# Reshaping an antibody against a DUF3263 protein

The starting design is an antibody Fv, whose heavy and light variable domains sit against a largely helical, arginine-rich surface of a DUF3263 domain-containing protein from Actinomycetes. All structures and outcomes here are computer predictions, not measurements of binding.

Target: MEHIPAPRDGDEPAPPAAAEPALSEREQQILAFEQKWWKHAGAKEQAIRDTFELSSTRYYQLLNALLDNPAALAHDPVLVGRLRRLRSTRARTRRR

Starting design: VH: EVQLEQSGAELMKPGASVKISCKATGYTSPDSFIEWIKQRPGHSLEWIGEINLDNGDTYYNEKVKGKVTFTADASSNTAYMQLSSLTSEDSAVYYCARLDGTDDYWGQGTTLTVSS VL: DIELTQSPATLSVTPGDSVSLSCRASQSISIELHWYQQKSHESPRLLIKYARILESGIPSRFSGSGSGTDFTLSINSVETEDFGVYFCQQSRSKPYTFGGGTKLDIK

Co-folded model of the target and the binder:
Amino acid sequence: MEHIPAPRDGDEPAPPAAAEPALSEREQQILAFEQKWWKHAGAKEQAIRDTFELSSTRYYQLLNALLDNPAALAHDPVLVGRLRRLRSTRARTRRR
Amino acid sequence: EVQLEQSGAELMKPGASVKISCKATGYTSPDSFIEWIKQRPGHSLEWIGEINLDNGDTYYNEKVKGKVTFTADASSNTAYMQLSSLTSEDSAVYYCARLDGTDDYWGQGTTLTVSS
Amino acid sequence: DIELTQSPATLSVTPGDSVSLSCRASQSISIELHWYQQKSHESPRLLIKYARILESGIPSRFSGSGSGTDFTLSINSVETEDFGVYFCQQSRSKPYTFGGGTKLDIK
């Protein structure tokens, strides 16, 4: 559907109760960021701060929540599936 | 190109132990899991569990606890599965595989026959 | 454990027929359902991953659909090399589980 300007929140019909919300722009950017490979944790930590203006702790809180979101799995099943499998080992690698 | 090469067929007596190897050759990525799968004749595939080649972490199907032990040698990219106290129920083809959703590779299978 | 029920157990078809194979999960597995083909005396071969993504090198006559609990593998115009057993597998939760299989036989 193309557009007239996007409606304000109060102007829209209620969404169907079963629908999953689409990923936010930040959530999509986090997934795109996770596609990149990092040789060292420090380089990833710096890139997180530069890209998102987040601490590593807050970034990984957001990423962990995103990995449980069905919309993320639908968006990039291979990436999200891999990250879900790796989740327990990330606590041991000191991700910042 | 990644390949998984398993050790050869085994003919064993009840009560014995056997160790099956699975060597990954070609490119190997960090955070690699090796899955182990059992298939008895005329039956479906049964997931036994997995081992992380990098850190040795394991997960076992509860149905095989006490029967199976996984180990790994990261320097040679080889995973091992040891089966103990063999019975005829252990006669099967055993596969190792990488099931990470990016690439799937299966070993050729190792046939284990347990007979008296 | 998540149980996967495949139906039918056996399909007998003539080459050129189109078929659909069913896999039903005992609880929602979202799209974490994968399809394998196994020919006699061979290792399983991945066909479809995450319900609908065709694995590299697999012919386009194969396709997958579904989400949640109901999944379908479709083969348009079956060829002689397609005969064998087809398994579904879920990766939503451990232990990972496989369906009982559907045998595709020549009529």
């Amino acid at each position: 559907m193309e557009h007239i300007p996007a409606p304000r929140d109060g102007d829209e019909p209620a969404p169907p109760a079963a629908a999953e919300p689409a990923l936010s722009e930040r959530e999509q950017q986090i997934l795109a960021f996770e596609q990149k490979w990092w040789k060292h944790a420090g380089a990833k930590e710096q890139a997180i701060r530069d890209t998102f203006e987040l601490s590593s702790t807050r970034y990984y809180q957001l990423l962990n929540a995103l990995l449980d979101n069905p919309a993320a799995l639908a968006h990039d099943p291979v990436l999200v599936g891999r990250l879900r499998r790796l989740r327990s080992t990330r606590a041991r690698t000191r991700r910042r | 190109e990644v390949q998984l090469e398993q050790s050869g067929a085994e003919l064993m007596k009840p009560g014995a132990s056997v160790k099956i190897s699975c060597k990954a050759t070609g490119y190997t990525s960090p955070d690699s899991f090796i899955e182990w799968i059992k298939q008895r004749p005329g039956h479906s595939l049964e997931w036994i569990g997995e081992i992380n080649l990098d850190n040795g972490d394991t997960y076992y199907n509860e149905k095989v606890k006490g029967k199976v032990t996984f180990t790994a040698d990261a320097s040679s990219n080889t995973a091992y599965m040891q089966l103990s106290s063999l019975t005829s129920e252990d006669s099967a083809v055993y596969y190792c595989a990488r099931l990470d959703g990016t690439d799937d590779y299966w070993g050729q299978g190792t046939t284990l026959t347990v007979s008296s | 454990d998540i149980e996967l029920t495949q139906s039918p157990a056996t399909l007998s078809v003539t080459p050129g027929d189109s078929v659909s194979l069913s896999c039903r999960a005992s609880q929602s597995i979202s799209i974490e359902l994968h399809w394998y083909q196994q020919k006699s005396h061979e290792s399983p071969r991945l066909l479809i991953k995450y319900a609908r993504i065709l694995e590299s090198g697999i012919p386009s006559r194969f396709s997958g659909s579904g989400s949640g609990t109901d999944f379908t593998l479709s083969i348009n115009s079956v060829e002689t090399e397609d005969f064998g057993v087809y398994f579904c597998q879920q990766s939503r939760s451990k232990p990972y589980t496989f369906g009982g299989g559907t045998k595709l036989d020549i009529k």

Numbering runs sequentially along each chain, and residues called heavy or light belong to the antibody. Heavy Glu35 and Glu50 form salt bridges with target Arg85, which also meets the ring of heavy Phe33 and the backbone of heavy Leu99. Heavy Asp31 rests against target Leu86. Light Ile31, Glu32 and Tyr50 cover a hydrophobic patch of target Leu73, Pro77 and Val78, while light Arg92 lies near the similarly charged target Arg84.

Each mutant is made from, and compared with, the parent: the best design up to that point.

## Mutant 1

Q: What does light Tyr50→Trp do?

A: The modelled interaction gets weaker. In CDR-L2, tyrosine lies against target Pro77 and Val78; with tryptophan, the antibody cannot be placed reliably. The larger ring may not fit this patch, so Tyr50 stays.

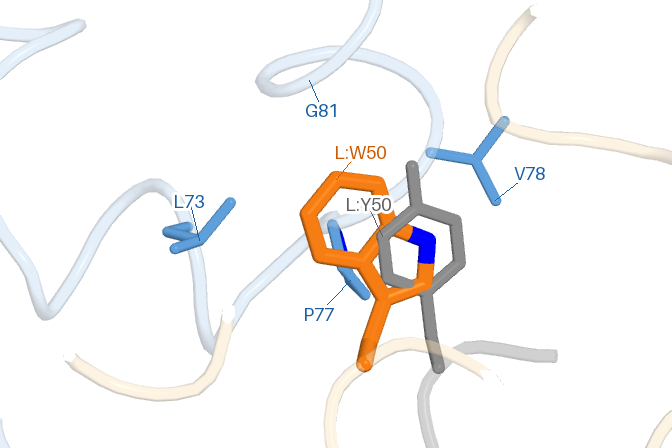
Light Tyr50→Trp near target Pro77 and Val78, with the old side chain gray, the new one orange and target residues blue. These views use one predicted model apiece and draw its polar contacts as dashes; the description keeps to bonds found in a majority of the models.

## Mutant 2

Q: How does light Ile31→Pro fare?

A: It is disfavored by the calculation. Isoleucine in CDR-L1 covers target Leu73 and Pro77, whereas the proline mutant has no dependable docked position. Proline's shorter reach or constrained backbone could be responsible.

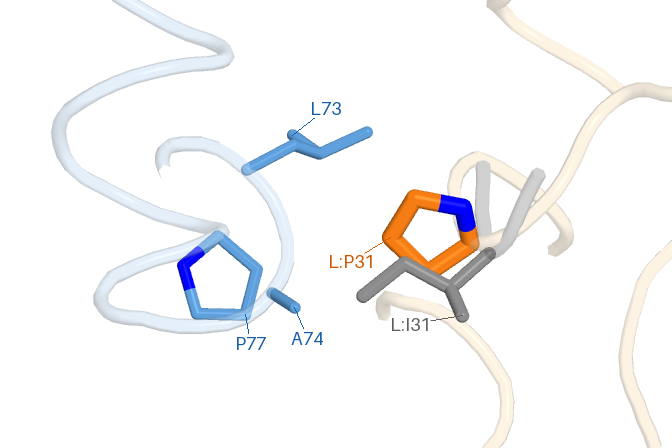
Light Ile31→Pro superimposed near target Leu73, Ala74 and Pro77.

## Mutant 3

Q: What follows from heavy Leu99→Glu + light Glu32→Asp?

A: The mutant is less likely to bind, by the model. In the parent, heavy Leu99 in CDR-H3 hydrogen-bonds to target Arg85 through its backbone, and light Glu32 touches target Leu73. The mutant's placement is uncertain. Another acid near Arg85 might crowd those already there, and aspartate might fall short of Leu73, but the effects cannot be separated.

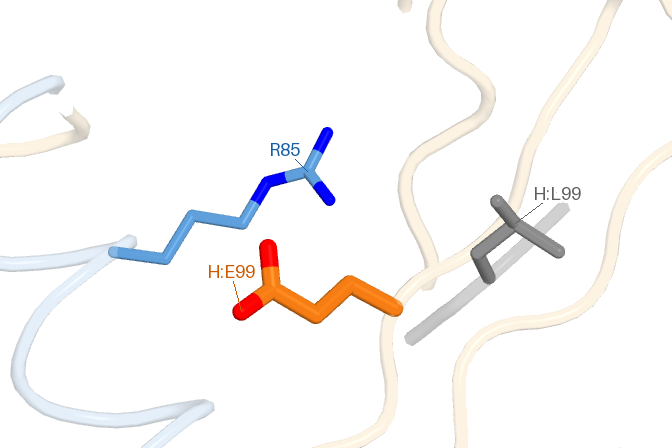
Heavy Leu99→Glu beside target Arg85.

## Mutant 4

Q: Does heavy Thr102→Ala matter?

A: The modelled interaction is about unchanged. Either side chain at this CDR-H3 position only grazes target Val78, suggesting that threonine's hydroxyl contributes little here. Light Lys94 also comes near target Arg85, a like charge. The parent is kept.

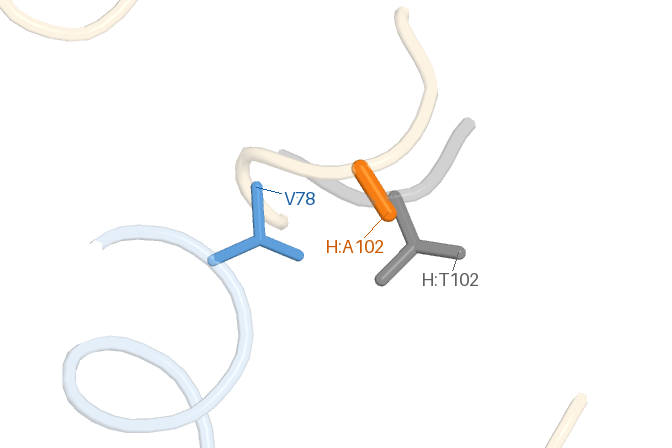
Heavy Thr102→Ala beside target Val78.

## Mutant 5

Q: What is the effect of heavy Asn52→Leu?

A: The modelled interaction gets much stronger. Asparagine in CDR-H2 merely brushes target Thr89, but leucine settles against target Leu86 and Arg90, and heavy Asp54 gains a salt bridge with Arg90. Arginine's stem is a hydrocarbon chain, so a nonpolar side chain plausibly suits both neighbors. This mutant becomes the parent.

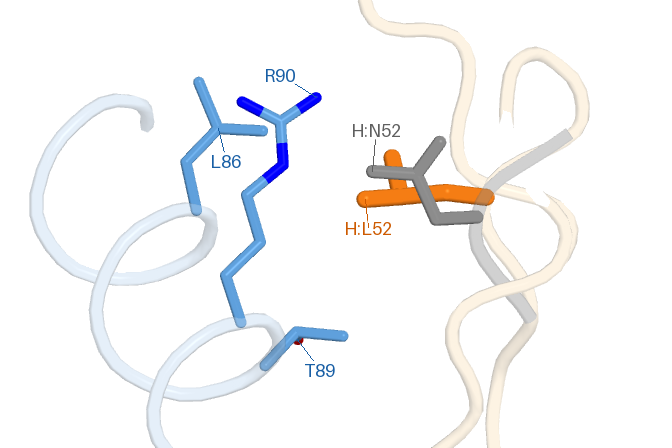
Heavy Asn52→Leu superimposed near target Leu86, Thr89 and Arg90.

## Mutant 6

Q: How does heavy Phe33→Tyr + Leu52→Tyr + Asn55→Gly + Tyr59→Val compare?

A: The calculation disfavors it. Phe33 in CDR-H1 spans target Arg85, Leu86 and Thr89, while Tyr33 keeps only Arg85. Tyr52 trades target Leu86 and Arg90 for Thr89, Val59 largely loses tyrosine's contact with target Arg92, and position 55 remains marginal. The heavy Asp54 salt bridge disappears, as do hydrogen bonds from heavy Glu50 and light Lys94 to target Thr89. The losses are widespread, and no single change can be blamed.

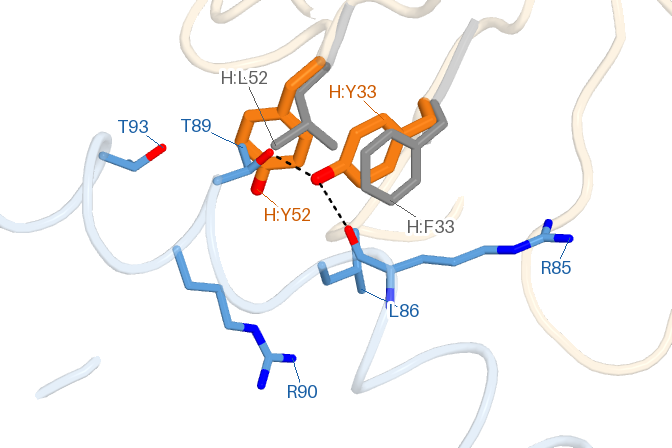
Heavy Phe33→Tyr and Leu52→Tyr near target Arg85, Leu86, Thr89 and Arg90.

## Mutant 7

Q: What happens with heavy Gly101→Arg?

A: The mutant is about as likely to bind, by the model. Arginine in CDR-H3 leans on target Val78, which glycine hardly reaches. Heavy Glu35 nestles against target Arg85, and light Tyr50 hydrogen-bonds to the backbone of target Pro77. However, heavy Asp54 loses target Arg90, and light Ile31 loses Pro77. Gains and losses seem to cancel, and the parent stands.

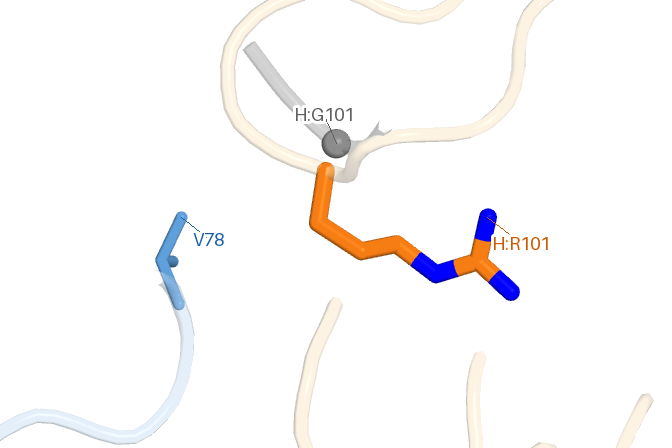
Heavy Gly101→Arg beside target Val78.

## Mutant 8

Q: Where does light Ile31→Ser lead?

A: To a weaker modelled interaction. Isoleucine covers target Leu73 and Pro77, but small, polar serine only skims Leu73. Heavy Asp31 also loses target Leu86. Together with the proline result, this suggests that the patch needs a nonpolar side chain with sufficient reach.

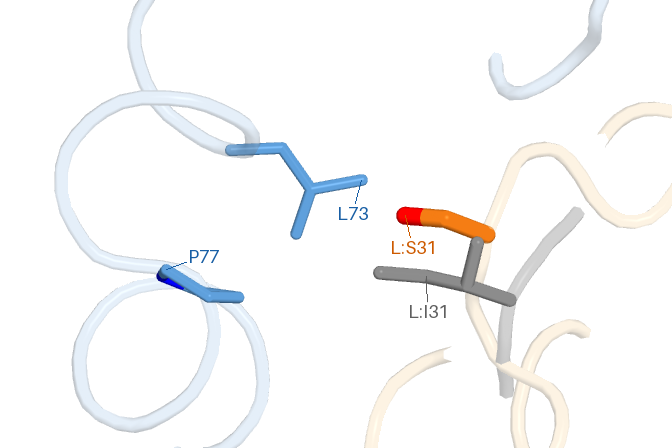
Light Ile31→Ser near target Leu73 and Pro77.

## Mutant 9

Q: What comes of heavy Phe33→Leu + light Ser91→Thr?

A: The pair is favored by the calculation and is carried forward. Heavy Leu33 keeps target Leu86 but gives up phenylalanine's contacts with target Arg85 and Thr89. In CDR-L3, light Thr91 just reaches Arg85, where serine had no lasting contact. These contacts do not explain the gain, and neither change is tested alone.

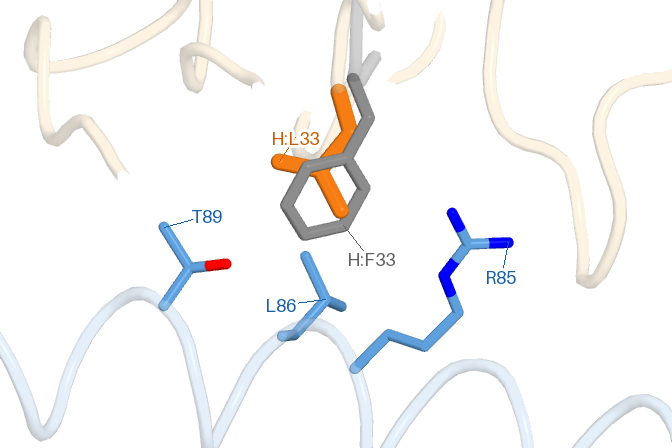
Heavy Phe33→Leu near target Arg85, Leu86 and Thr89.

## Mutant 10

Q: How does the model treat heavy Tyr59→Asn + light Tyr96→Phe?

A: It finds the mutant less likely to bind. Heavy Asn59 still meets target Arg92, as tyrosine did. Light Phe96 in CDR-L3 still lies against target Arg85 but lacks the hydroxyl that hydrogen-bonded to it. That lost bond is a plausible cause, although the smaller side chain at heavy 59 may contribute.

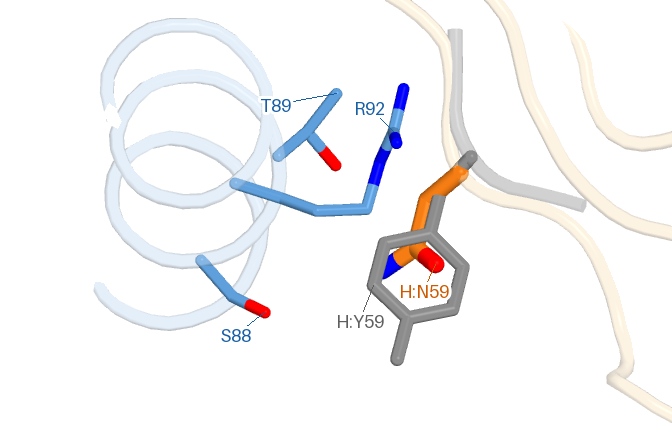
Heavy Tyr59→Asn near target Ser88, Thr89 and Arg92.

## Mutant 11

Q: What about heavy Asp31→Glu + light Ile53→Leu?

A: The calculation has no clear preference, so the parent stays. Either acid at heavy 31 bridges to target Arg82 and Arg90 and touches target Leu86, suggesting that charge matters more than length. Light 53 in CDR-L2 remains peripheral, with leucine grazing target Val78 as well as Pro77.

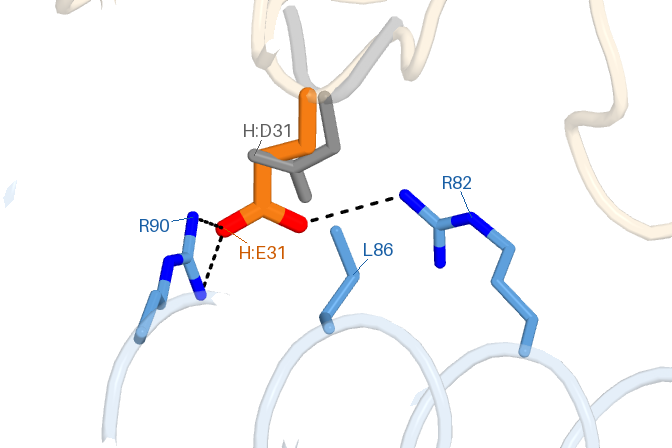
Heavy Asp31→Glu among target Arg82, Leu86 and Arg90.

## Mutant 12

Q: What results from light Ile31→Val + Tyr50→Trp?

A: The mutant is far less likely to bind, by the model. The parent's isoleucine and tyrosine together cover target Leu73, Pro77, Val78 and Gly81; the mutant finds no trustworthy placement. Tryptophan was already disfavored alone in an earlier parent, and the shorter valine may compound the problem.

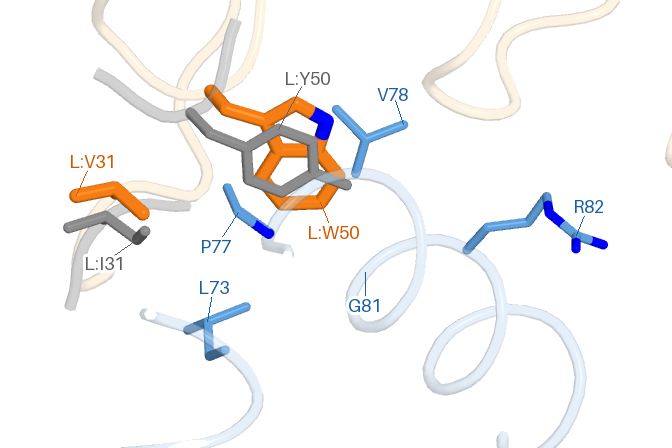
Light Ile31→Val and Tyr50→Trp near target Leu73, Pro77, Val78 and Gly81.

## Mutant 13

Q: What does light Glu32→Gln + Ile53→Val + Lys94→His + Tyr96→Leu do?

A: The modelled interaction gets much weaker. Gln32 leaves target Leu73 and only brushes target Gly81 and Arg84, while Val53 loses a faint contact with target Pro77. His94 touches target Ser88 and Thr89 without lysine's hydrogen bonds, and Leu96 touches target Arg85 without tyrosine's. Losing these polar links and an acid near an arginine-rich surface probably hurts, though the individual shares are unknown.

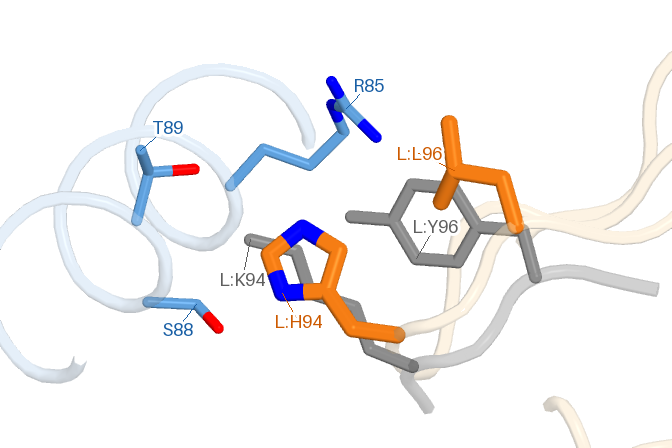
Light Lys94→His and Tyr96→Leu near target Arg85, Ser88 and Thr89.

## Mutant 14

Q: How does heavy Ser29→Phe + heavy Ile34→Ser + heavy Gly101→Arg + light Lys94→Pro fare?

A: It is more likely to bind, by the model, and becomes the parent. Heavy Ser29 in CDR-H1 only skimmed target Arg82, whereas Phe29 reaches Trp37 in a target loop. Heavy Arg101 replaces glycine's faint contacts by lying against Trp37 and Arg82, despite sharing the latter's charge. Heavy 34 makes no steady contact either way, and light Pro94 gives up the hydrogen bonds to target Ser88 and Thr89. Covering the tryptophan plausibly outweighs that loss, but credit belongs to the set; Arg101 alone was neutral in an earlier parent.

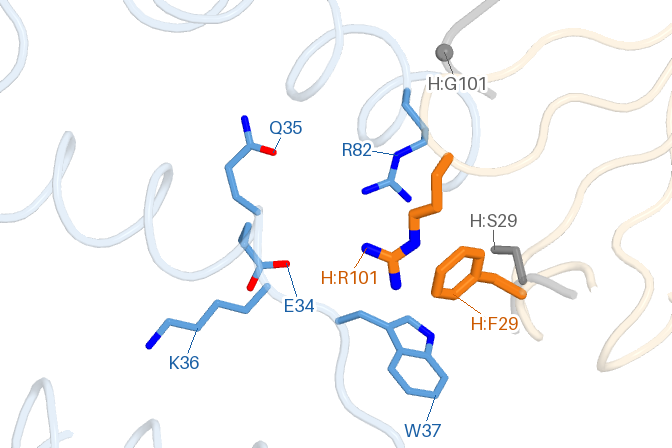
Heavy Ser29→Phe and Gly101→Arg superimposed near target Trp37 and Arg82.

## Mutant 15

Q: What is the outcome of heavy Leu52→Phe + light Arg92→Ser?

A: The calculation strongly disfavors it. Heavy Phe52 keeps leucine's contacts with target Thr89 and Arg90 and adds target Leu86, while light Ser92 removes the like charge near target Arg84. Heavy Glu50, Asp54 and Asp100 gain contacts too. Yet heavy Asp31 loses its salt bridge with target Arg82 and its contact with Leu86, and heavy Tyr59 loses Thr89. The ring may displace its neighbors, though neither change is isolated.

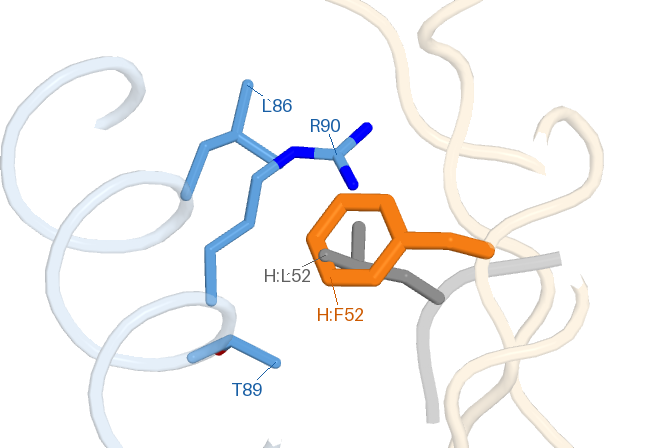
Heavy Leu52→Phe near target Leu86, Thr89 and Arg90.

## Mutant 16

Q: Does light Leu54→Arg make a difference?

A: The modelled interaction stays much the same. Neither side chain at this CDR-L2 position has a lasting contact with the target, which probably explains the indifference. The change is not kept.

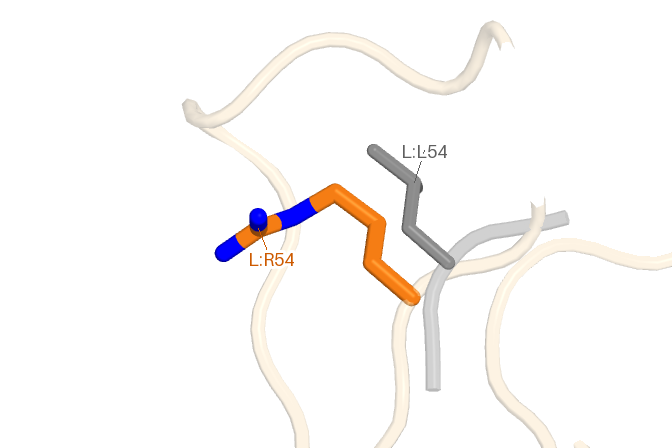
Light Leu54→Arg, with no target residue close enough to show.

## The resulting design

The best design is mutant 14, carrying heavy Ser29→Phe + Phe33→Leu + Ile34→Ser + Asn52→Leu + Gly101→Arg and light Ser91→Thr + Lys94→Pro. By the model, it is far more likely to bind than the starting design, although confidence in its interface is only moderate.

Final design: VH: EVQLEQSGAELMKPGASVKISCKATGYTFPDSLSEWIKQRPGHSLEWIGEILLDNGDTYYNEKVKGKVTFTADASSNTAYMQLSSLTSEDSAVYYCARLDRTDDYWGQGTTLTVSS VL: DIELTQSPATLSVTPGDSVSLSCRASQSISIELHWYQQKSHESPRLLIKYARILESGIPSRFSGSGSGTDFTLSINSVETEDFGVYFCQQTRSPPYTFGGGTKLDIK

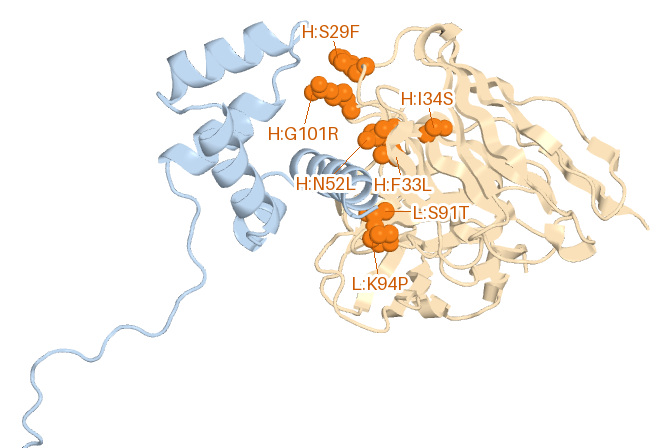
The whole final complex, with the target pale blue, the antibody pale orange and side chains that differ from the start as orange spheres.

## What this target wants

The predictions favor acids facing the target's arginines: heavy Glu35 and Glu50 at Arg85, aspartate or glutamate at heavy 31 near Arg82, and light Glu32 at Arg84. They also favor fitted nonpolar contacts. Leucine at heavy 52, beside target Thr89 and Arg90, is the clearest single gain, and light Ile31 and Tyr50 suit the patch around target Leu73, Pro77 and Val78. On evidence from combined changes, heavy Phe29 and Arg101 suit target Trp37, and tyrosines at heavy 59 and light 96 are worth keeping beside target Arg92 and Arg85.

The predictions argue against proline or serine at light 31 and tryptophan at light 50. Less certainly, they discourage aromatic rings at heavy 52, replacing light Glu32, and stripping several hydrogen bonds from target Arg85, Ser88 and Thr89 at once.